Engineer: The target is Bardet-Biedl syndrome 4.

Target sequence: MGSAPELPILEKRNWLIYMYYIRKDYDLCKTAIKEQLQETDGLCDYAVYVQALLFRLEGKIQESLELFQTCAIRNPRSADNLKQVARSLFLLGKHKAAIEVYNDAAQLNQKDWEICHNLGVCYMHLKYFNKAKDQLNKALQLNRHDLTYMMLGKIHLLEGNKDEAIEVYTKAVEFSPENTELLTTLGLLYLEVWKAVNWPAVQRWSGSCAR

Starting minibinder: MKRLRELLKKMRKPSSSKEEKEKLFKEFWEALKEKLRSKGIYLKEDELIKKFLNSDDSDDLYID

A model of the two together, with the target as the first chain:
Amino acid sequence: MGSAPELPILEKRNWLIYMYYIRKDYDLCKTAIKEQLQETDGLCDYAVYVQALLFRLEGKIQESLELFQTCAIRNPRSADNLKQVARSLFLLGKHKAAIEVYNDAAQLNQKDWEICHNLGVCYMHLKYFNKAKDQLNKALQLNRHDLTYMMLGKIHLLEGNKDEAIEVYTKAVEFSPENTELLTTLGLLYLEVWKAVNWPAVQRWSGSCAR
Amino acid sequence: MKRLRELLKKMRKPSSSKEEKEKLFKEFWEALKEKLRSKGIYLKEDELIKKFLNSDDSDDLYID
Repeated sequence: MGSAPELPILEKRNWLIYMYYIRKDYDLCKTAIKEQLQETDGLCDYAVYVQALLFRLEGKIQESLELFQTCAIRNPRSADNLKQVARSLFLLGKHKAAIEVYNDAAQLNQKDWEICHNLGVCYMHLKYFNKAKDQLNKALQLNRHDLTYMMLGKIHLLEGNKDEAIEVYTKAVEFSPENTELLTTLGLLYLEVWKAVNWPAVQRWSGSCAR
Repeated sequence: MKRLRELLKKMRKPSSSKEEKEKLFKEFWEALKEKLRSKGIYLKEDELIKKFLNSDDSDDLYID
């Protein structure tokens, strides 16, 4: 009587954990994770990874960070693990630490546009607008995306550079003509510029006229 | 959509008179409102400015 081949013990329940996670059967997912971690003495990296995702869904961001850090220590060549650590740090408001980890992830995958994009978001929160624009432009060179255009345009607006923002949003609308948020933003920019050009005399006239 | 793009090109020309710029902007704004309305979006200028300036969409801008 021969035995059928079995999956390696470290991967035995990975398909089940994945299936429950994508189906949003989180109670069953937790049970499968618990069983897999018990059988592997906590050494199933995938089970730890999905547990960290579940903690994040529950708002337990610090606990999630600690588990993603465990994943990154055990597999230091995974850019994905580092991206999850950086995401957790970002959610905790630790933008400097998130940048350091994203830079490590970028060394592992230099053509990942998402890393460049998220670096730009972190720099924007720290108000390092030149660095943010540099990273967002790098992200656009790797892969054009609506959200990257939106962030780049927003940074130009925060700097008061309305003409540059209009240029960015015009390119964005050309790339994604059905994106209503981009169209709305561009329309509002033209409205604000139009008002500034055509109403400055009204503002002066309504001012302090004394008799 | 082609109409919105055409209007945008015309609005970027620097040599237009004040009356022509105002006409083009009004035409663009009405076309934009109609496009948004066809997608179920109804806009007031005041609400749009507040929504745009007060948007905190950092998490919506993150790609996982």

Analyst: All structures and binding effects here are model predictions, so experiments might show something different.

Engineer: Does changing the binder's leucine 32 to histidine reduce affinity?

Analyst: Yes, predicted affinity decreases, so Leu32 stays. Neither version has a reliable placement on the target, so contacts can't explain it. A more polar side chain may suit helix 2 poorly.

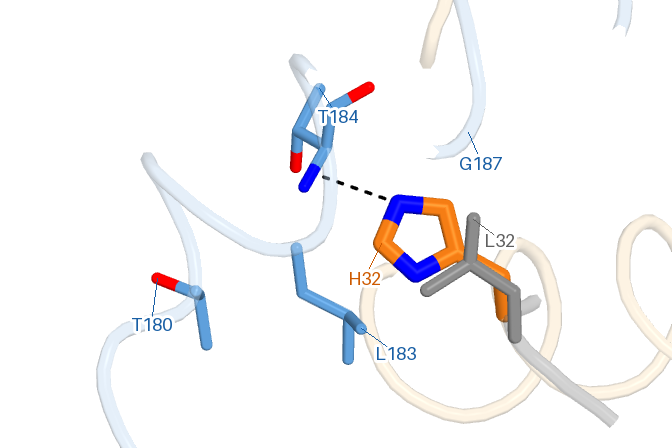
Leucine 32 to histidine, with the old side chain gray, the new one orange, and target residues including Leu183 and Thr184 blue. The close-ups each come from a single predicted structure, whose polar contacts are dashed; the text counts only contacts that most of the models share.

Engineer: Would aspartate 59 to glutamate be a step backward?

Analyst: No, the prediction is more like standing still. The longer loop residue keeps its negative charge and finds no lasting target contact. Asp59 stays.

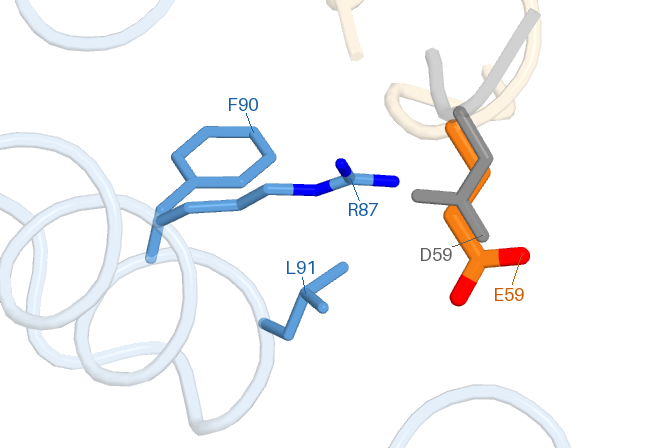
Aspartate 59 to glutamate, with target Arg87, Phe90 and Leu91.

Engineer: True or false: leucine 36 to isoleucine plus leucine 43 to aspartate changes binding very little.

Analyst: False; predicted binding deteriorates, and both are dropped. One reshapes a helix 2 side chain and the other adds charge to a loop, but the docking is too uncertain to explain the loss.

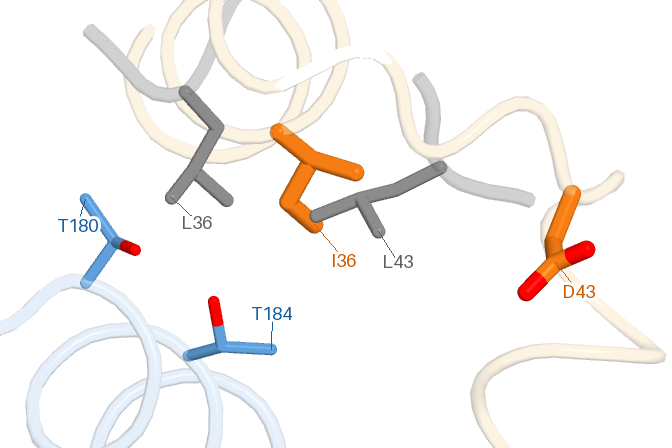
Leucine 36 to isoleucine and leucine 43 to aspartate, with target Thr180 and Thr184.

Engineer: Does phenylalanine 52 to tyrosine lower affinity?

Analyst: No, computed affinity rises, making this the running best. The binder now has a credible placement, with Tyr52 in helix 3 against target Glu181, Thr184 and Leu188. An aromatic ring tipped with a hydroxyl plausibly suits this partly polar patch.

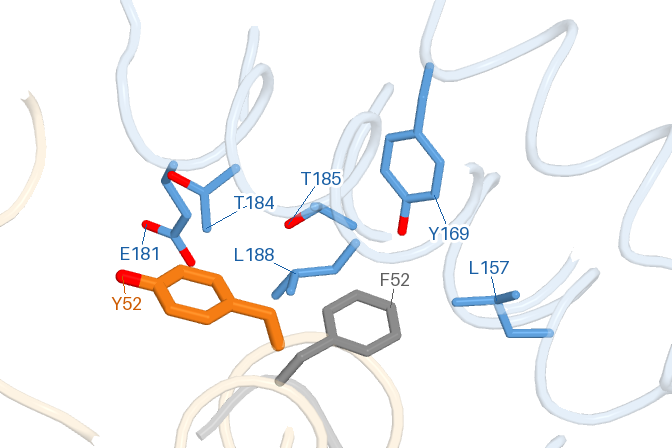
Phenylalanine 52 to tyrosine, with target Glu181, Thr184 and Leu188.

Engineer: Would lysine 21 to glutamine with tyrosine 52 to leucine set the binder back?

Analyst: Yes, modelled binding worsens, so neither is kept. Position 21 in helix 2 only grazes target Trp194 either way. Leu52 leaves the tyrosine's patch for target Leu157 and Leu189. Losing the ring and hydroxyl may matter, though this trial doesn't separate the substitutions.

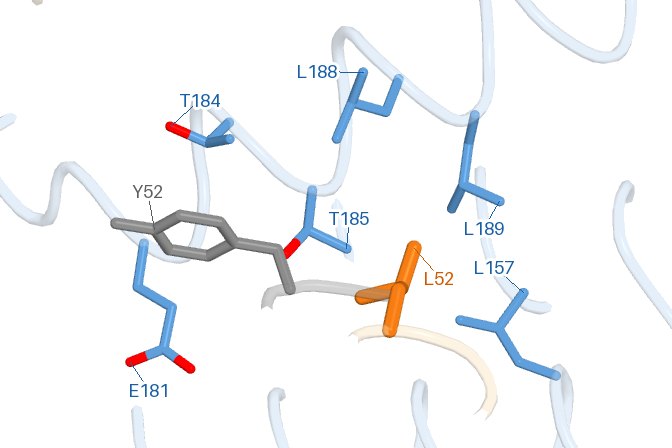
Tyrosine 52 to leucine, with target Leu157, Glu181, Thr184 and Leu189.

Engineer: True or false: compared with the running best, leucine 8 to glutamate makes little difference.

Analyst: True, as predicted. Leu8 in helix 1 rests on target Leu186 and Tyr190. Glutamate keeps both and adds Leu183, perhaps using its nonpolar stem, while binder Asp64 loses a salt bridge to target Arg56. Leu8 stays.

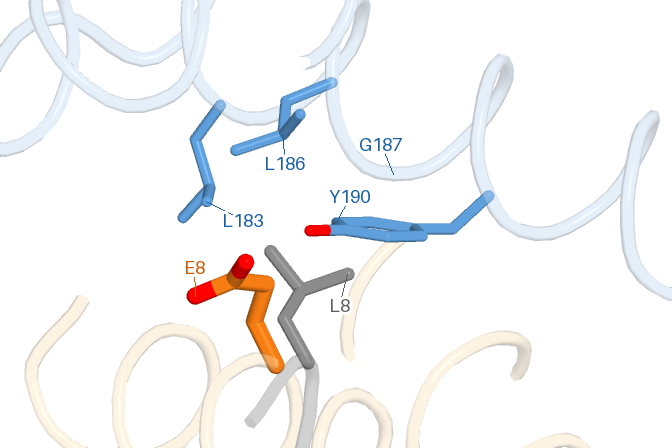
Leucine 8 to glutamate, with target Leu183, Leu186 and Tyr190.

Engineer: Does leucine 53 to phenylalanine weaken binding?

Analyst: Yes, expected affinity falls, so Leu53 remains. From helix 3 it meets target Leu188 and Leu189. The ring also reaches Leu157 and Glu192, but binder Leu4 and Arg5 lose contacts. The extra bulk may nudge helix 1 out of place.

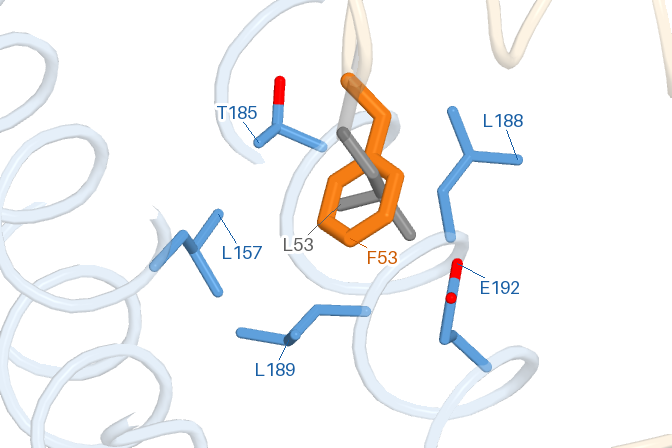
Leucine 53 to phenylalanine, with target Leu157, Leu188, Leu189 and Glu192.

Engineer: Would isoleucine 49 to valine with asparagine 54 to proline be a step backward?

Analyst: No, predicted binding stands still. In helix 3, Val49 settles against target Leu188, Leu189 and Glu192, where isoleucine makes only glancing contact. Position 54, previously unengaged, gains a backbone hydrogen bond to target Lys154. The binder shifts, trading contacts elsewhere, and neither substitution is kept.

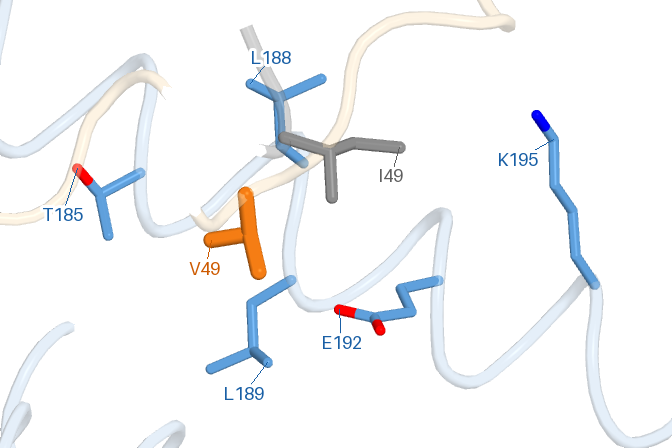
Isoleucine 49 to valine, with target Leu188, Leu189 and Glu192.

Engineer: True or false: serine 55 to lysine hardly alters binding.

Analyst: True in the model. This loop serine only brushes target Lys154, and lysine finds no regular partner, so little seems at stake. Ser55 stays.

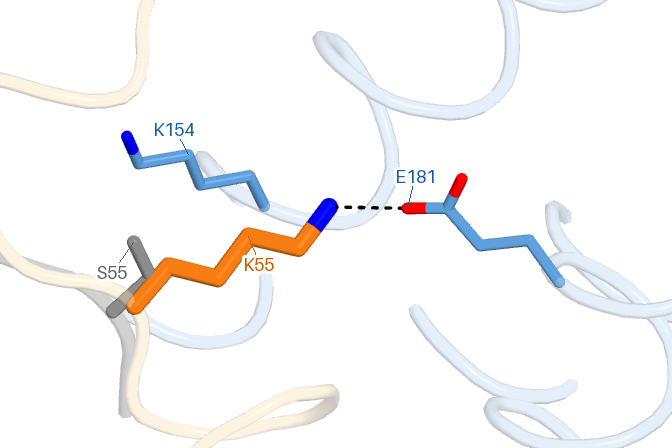
Serine 55 to lysine, with target Lys154 and Glu181.

Engineer: Does phenylalanine 25 to leucine cost affinity?

Analyst: No, computed affinity seems steady. Leucine in helix 2 preserves the contacts with target Leu191 and Trp194 and adds Tyr190, suggesting the ring is dispensable. The running best is unchanged.

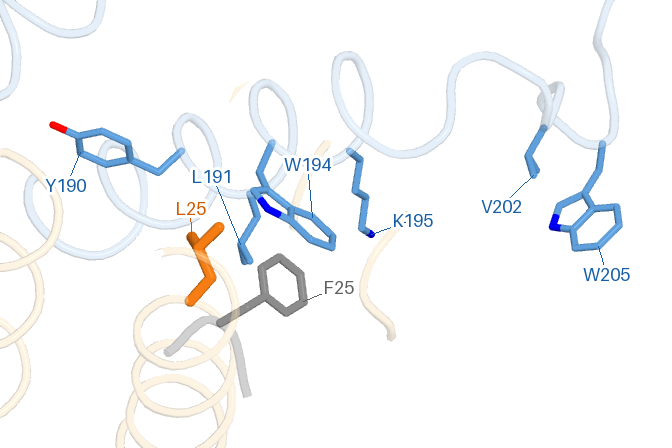
Phenylalanine 25 to leucine, with target Tyr190, Leu191 and Trp194.

Engineer: Would isoleucine 63 to leucine be a setback?

Analyst: No, predicted binding holds level, and Ile63 stays. Both isomers in this tail loop lie against target Trp113, Glu114, His117 and Leu147, with a backbone hydrogen bond to Asn118. The site apparently accepts either branching pattern.

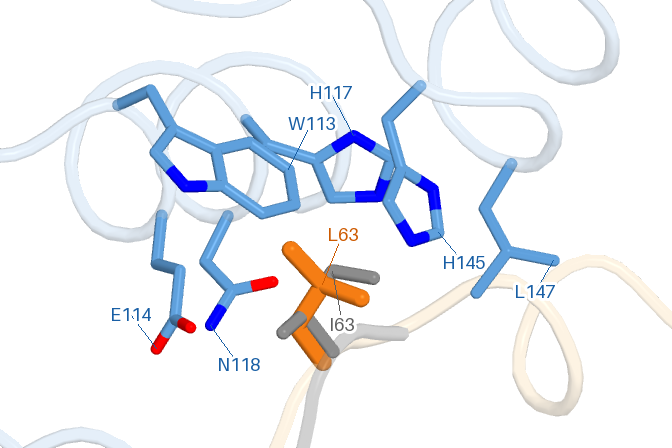
Isoleucine 63 to leucine, with target Trp113, His117, Asn118 and Leu147.

Engineer: True or false: leucine 36 to valine changes binding very little.

Analyst: False; modelled binding deteriorates, so Leu36 is retained. Leucine sits against target Thr184, which the shorter valine scarcely reaches. Valine, like the isoleucine tried earlier, also branches close to the backbone, which may destabilize helix 2.

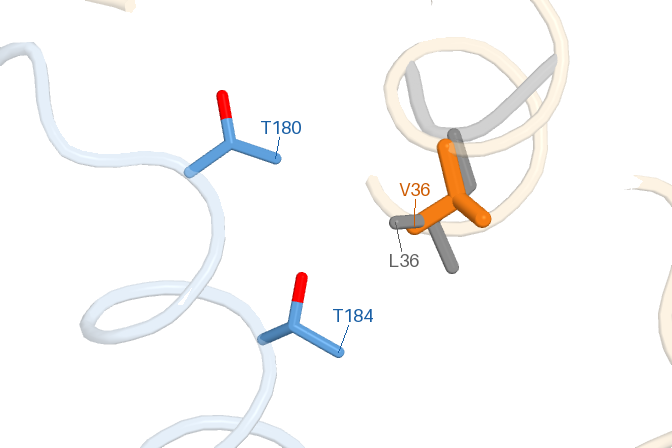
Leucine 36 to valine, with target Thr180 and Thr184.

Engineer: Does phenylalanine 25 to glutamate with leucine 61 to phenylalanine reduce affinity?

Analyst: No, predicted affinity increases, and both join the running best. In the tail, Phe61 keeps the backbone hydrogen bond to target His117 and the contacts with Met150 and Met151, and adds Leu147. It may fill that hydrophobic patch better. Glu25 holds target Leu191 but gives up Trp194, which binder Met11 and Leu24 now reach. Neither substitution can take the credit alone.

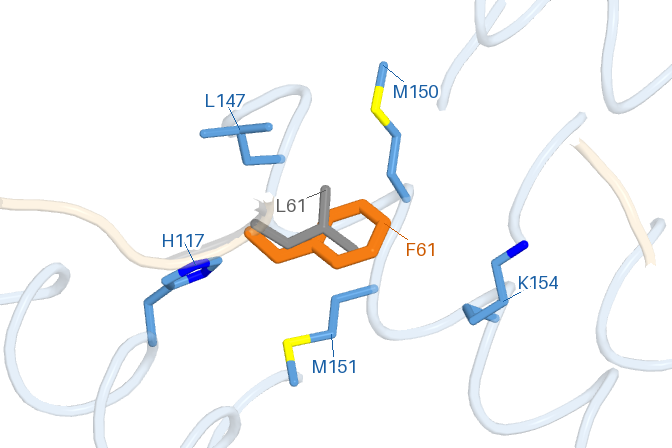
Leucine 61 to phenylalanine, with target His117, Leu147, Met150 and Met151.

Engineer: Would serine 58 to proline be a step backward?

Analyst: No, it's a predicted step forward, and it is carried on. Serine touches target Met124 and hydrogen bonds to His125, whereas proline nestles against both. Binder Leu53 gains a backbone hydrogen bond to target Lys154, and binder Asp56 meets target Leu158. Proline restricts the backbone, so it may hold this loop in a shape that fits.

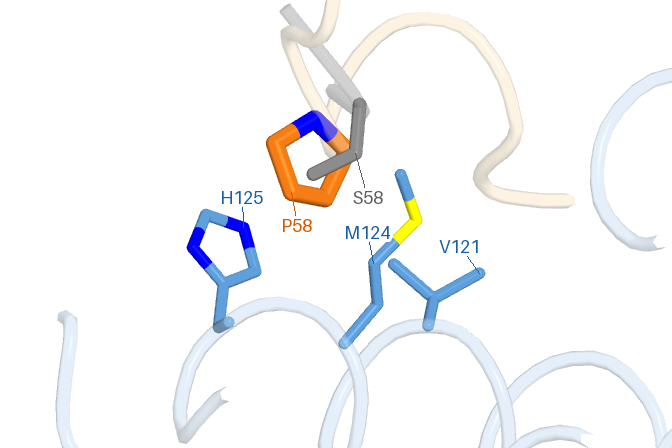
Serine 58 to proline, with target Val121, Met124 and His125.

Engineer: True or false: leucine 48 to tyrosine plus aspartate 59 to serine leaves binding much the same.

Analyst: False; computed binding deteriorates sharply, and both are discarded. Tyr48 in helix 3 leans on target Leu188, which leucine only skims. Ser59 still hydrogen bonds to target His125 and adds a backbone bond. Despite some other gains, binder Pro14 loses target Trp194, binder Phe28 loses target Leu188, and Leu53's new hydrogen bond disappears.

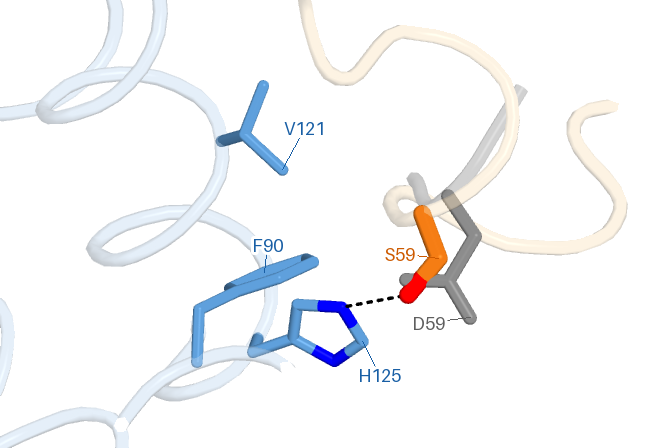
Aspartate 59 to serine, with target Phe90, Val121 and His125.

Engineer: Does leucine 48 to tyrosine alone reduce affinity?

Analyst: Yes, predicted affinity drops steeply, so the damage doesn't require Ser59. Tyrosine hardly touches target Leu188 here, yet binder Pro14 and Phe28 lose the same contacts again. The bulky ring may disturb how the binder's helices fit together. Leu48 stays.

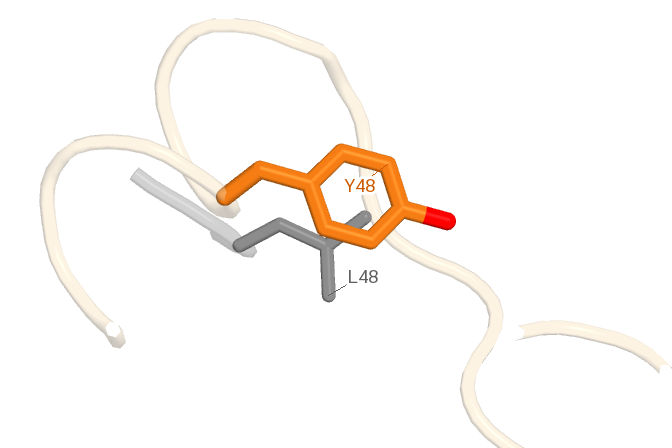
Leucine 48 to tyrosine, with no target residue near enough to draw.

Engineer: Would methionine 1 to histidine with proline 58 to glutamine set the binder back?

Analyst: Yes, expected binding worsens, so neither is adopted. At the chain's tip, His1 keeps methionine's contacts with target Glu178, Thr180 and Leu183 and adds hydrogen bonds. Gln58, however, loses target Met124 and only grazes His125, while binder Arg5 loses its salt bridge to target Glu178. A looser loop is one possible cause, but either substitution could contribute.

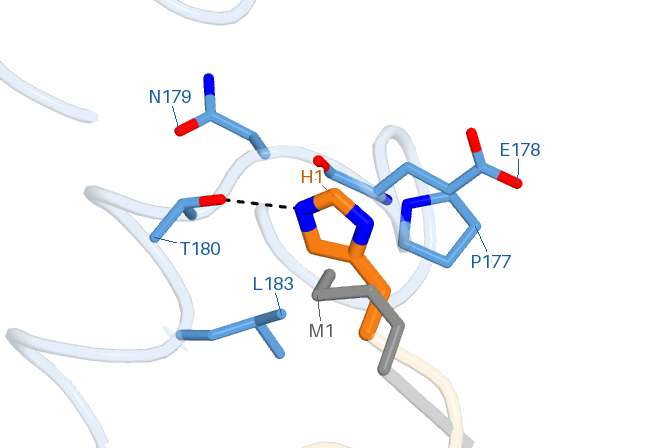
Methionine 1 to histidine, with target Glu178, Thr180 and Leu183.

Engineer: True or false: tyrosine 52 to valine with proline 58 to aspartate has little effect.

Analyst: False; predicted binding is far worse, and both are rejected. In the running best, Tyr52 rests on target Glu181 and Thr184, and Pro58 on target Met124 and His125. With both replaced, the binder has no dependable placement, perhaps because separate anchors go at once.

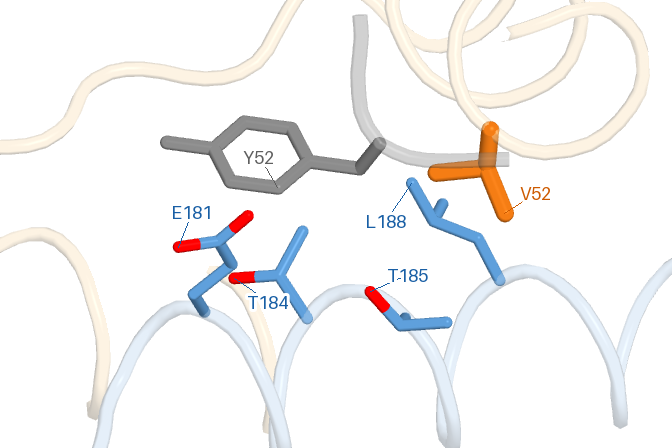
Tyrosine 52 to valine, with target Glu181, Thr184 and Leu188.

Engineer: Which design is best overall?

Analyst: The one combining phenylalanine 25 to glutamate, phenylalanine 52 to tyrosine, serine 58 to proline and leucine 61 to phenylalanine. It is predicted to bind far better than the start, with a confidently modelled interface.

Final sequence: MKRLRELLKKMRKPSSSKEEKEKLEKEFWEALKEKLRSKGIYLKEDELIKKYLNSDDPDDFYID

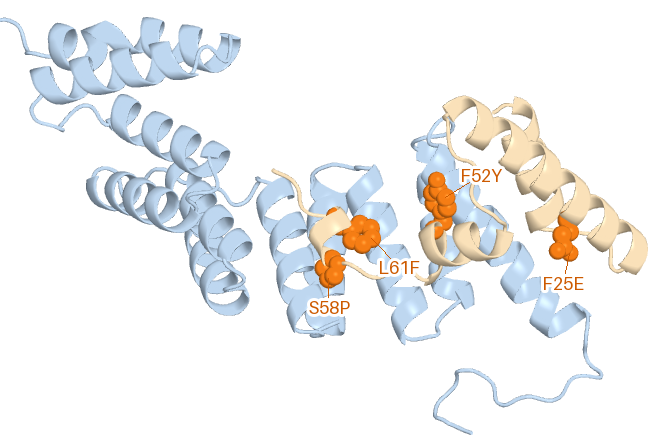
The whole final complex, with the target pale blue, the binder pale orange and side chains that differ from the start as orange spheres.

Engineer: What does this target want from a binder?

Analyst: The predictions favor a largely hydrophobic helical face, with binder Leu8, Met11, Phe28, Trp29, Leu32 and Leu53 covering the target from Leu183 to Trp194. At its polar edge, position 52 does best with tyrosine.

They also favor a tail held by backbone hydrogen bonds and well-fitted side chains. That means rigid Pro58 on target Met124 and His125, Tyr62 hydrogen bonded to target Tyr102, and isoleucine or leucine at 63. Phe61 covers target Met150 and Met151, though its benefit is seen only together with Glu25.

In the binder, they argue against bulky rings at 48 and 53, histidine at 32, valine at 36, and replacing Tyr52 and Pro58 together. Extra local contacts alone don't ensure better predicted binding, since the rest of the interface can shift too.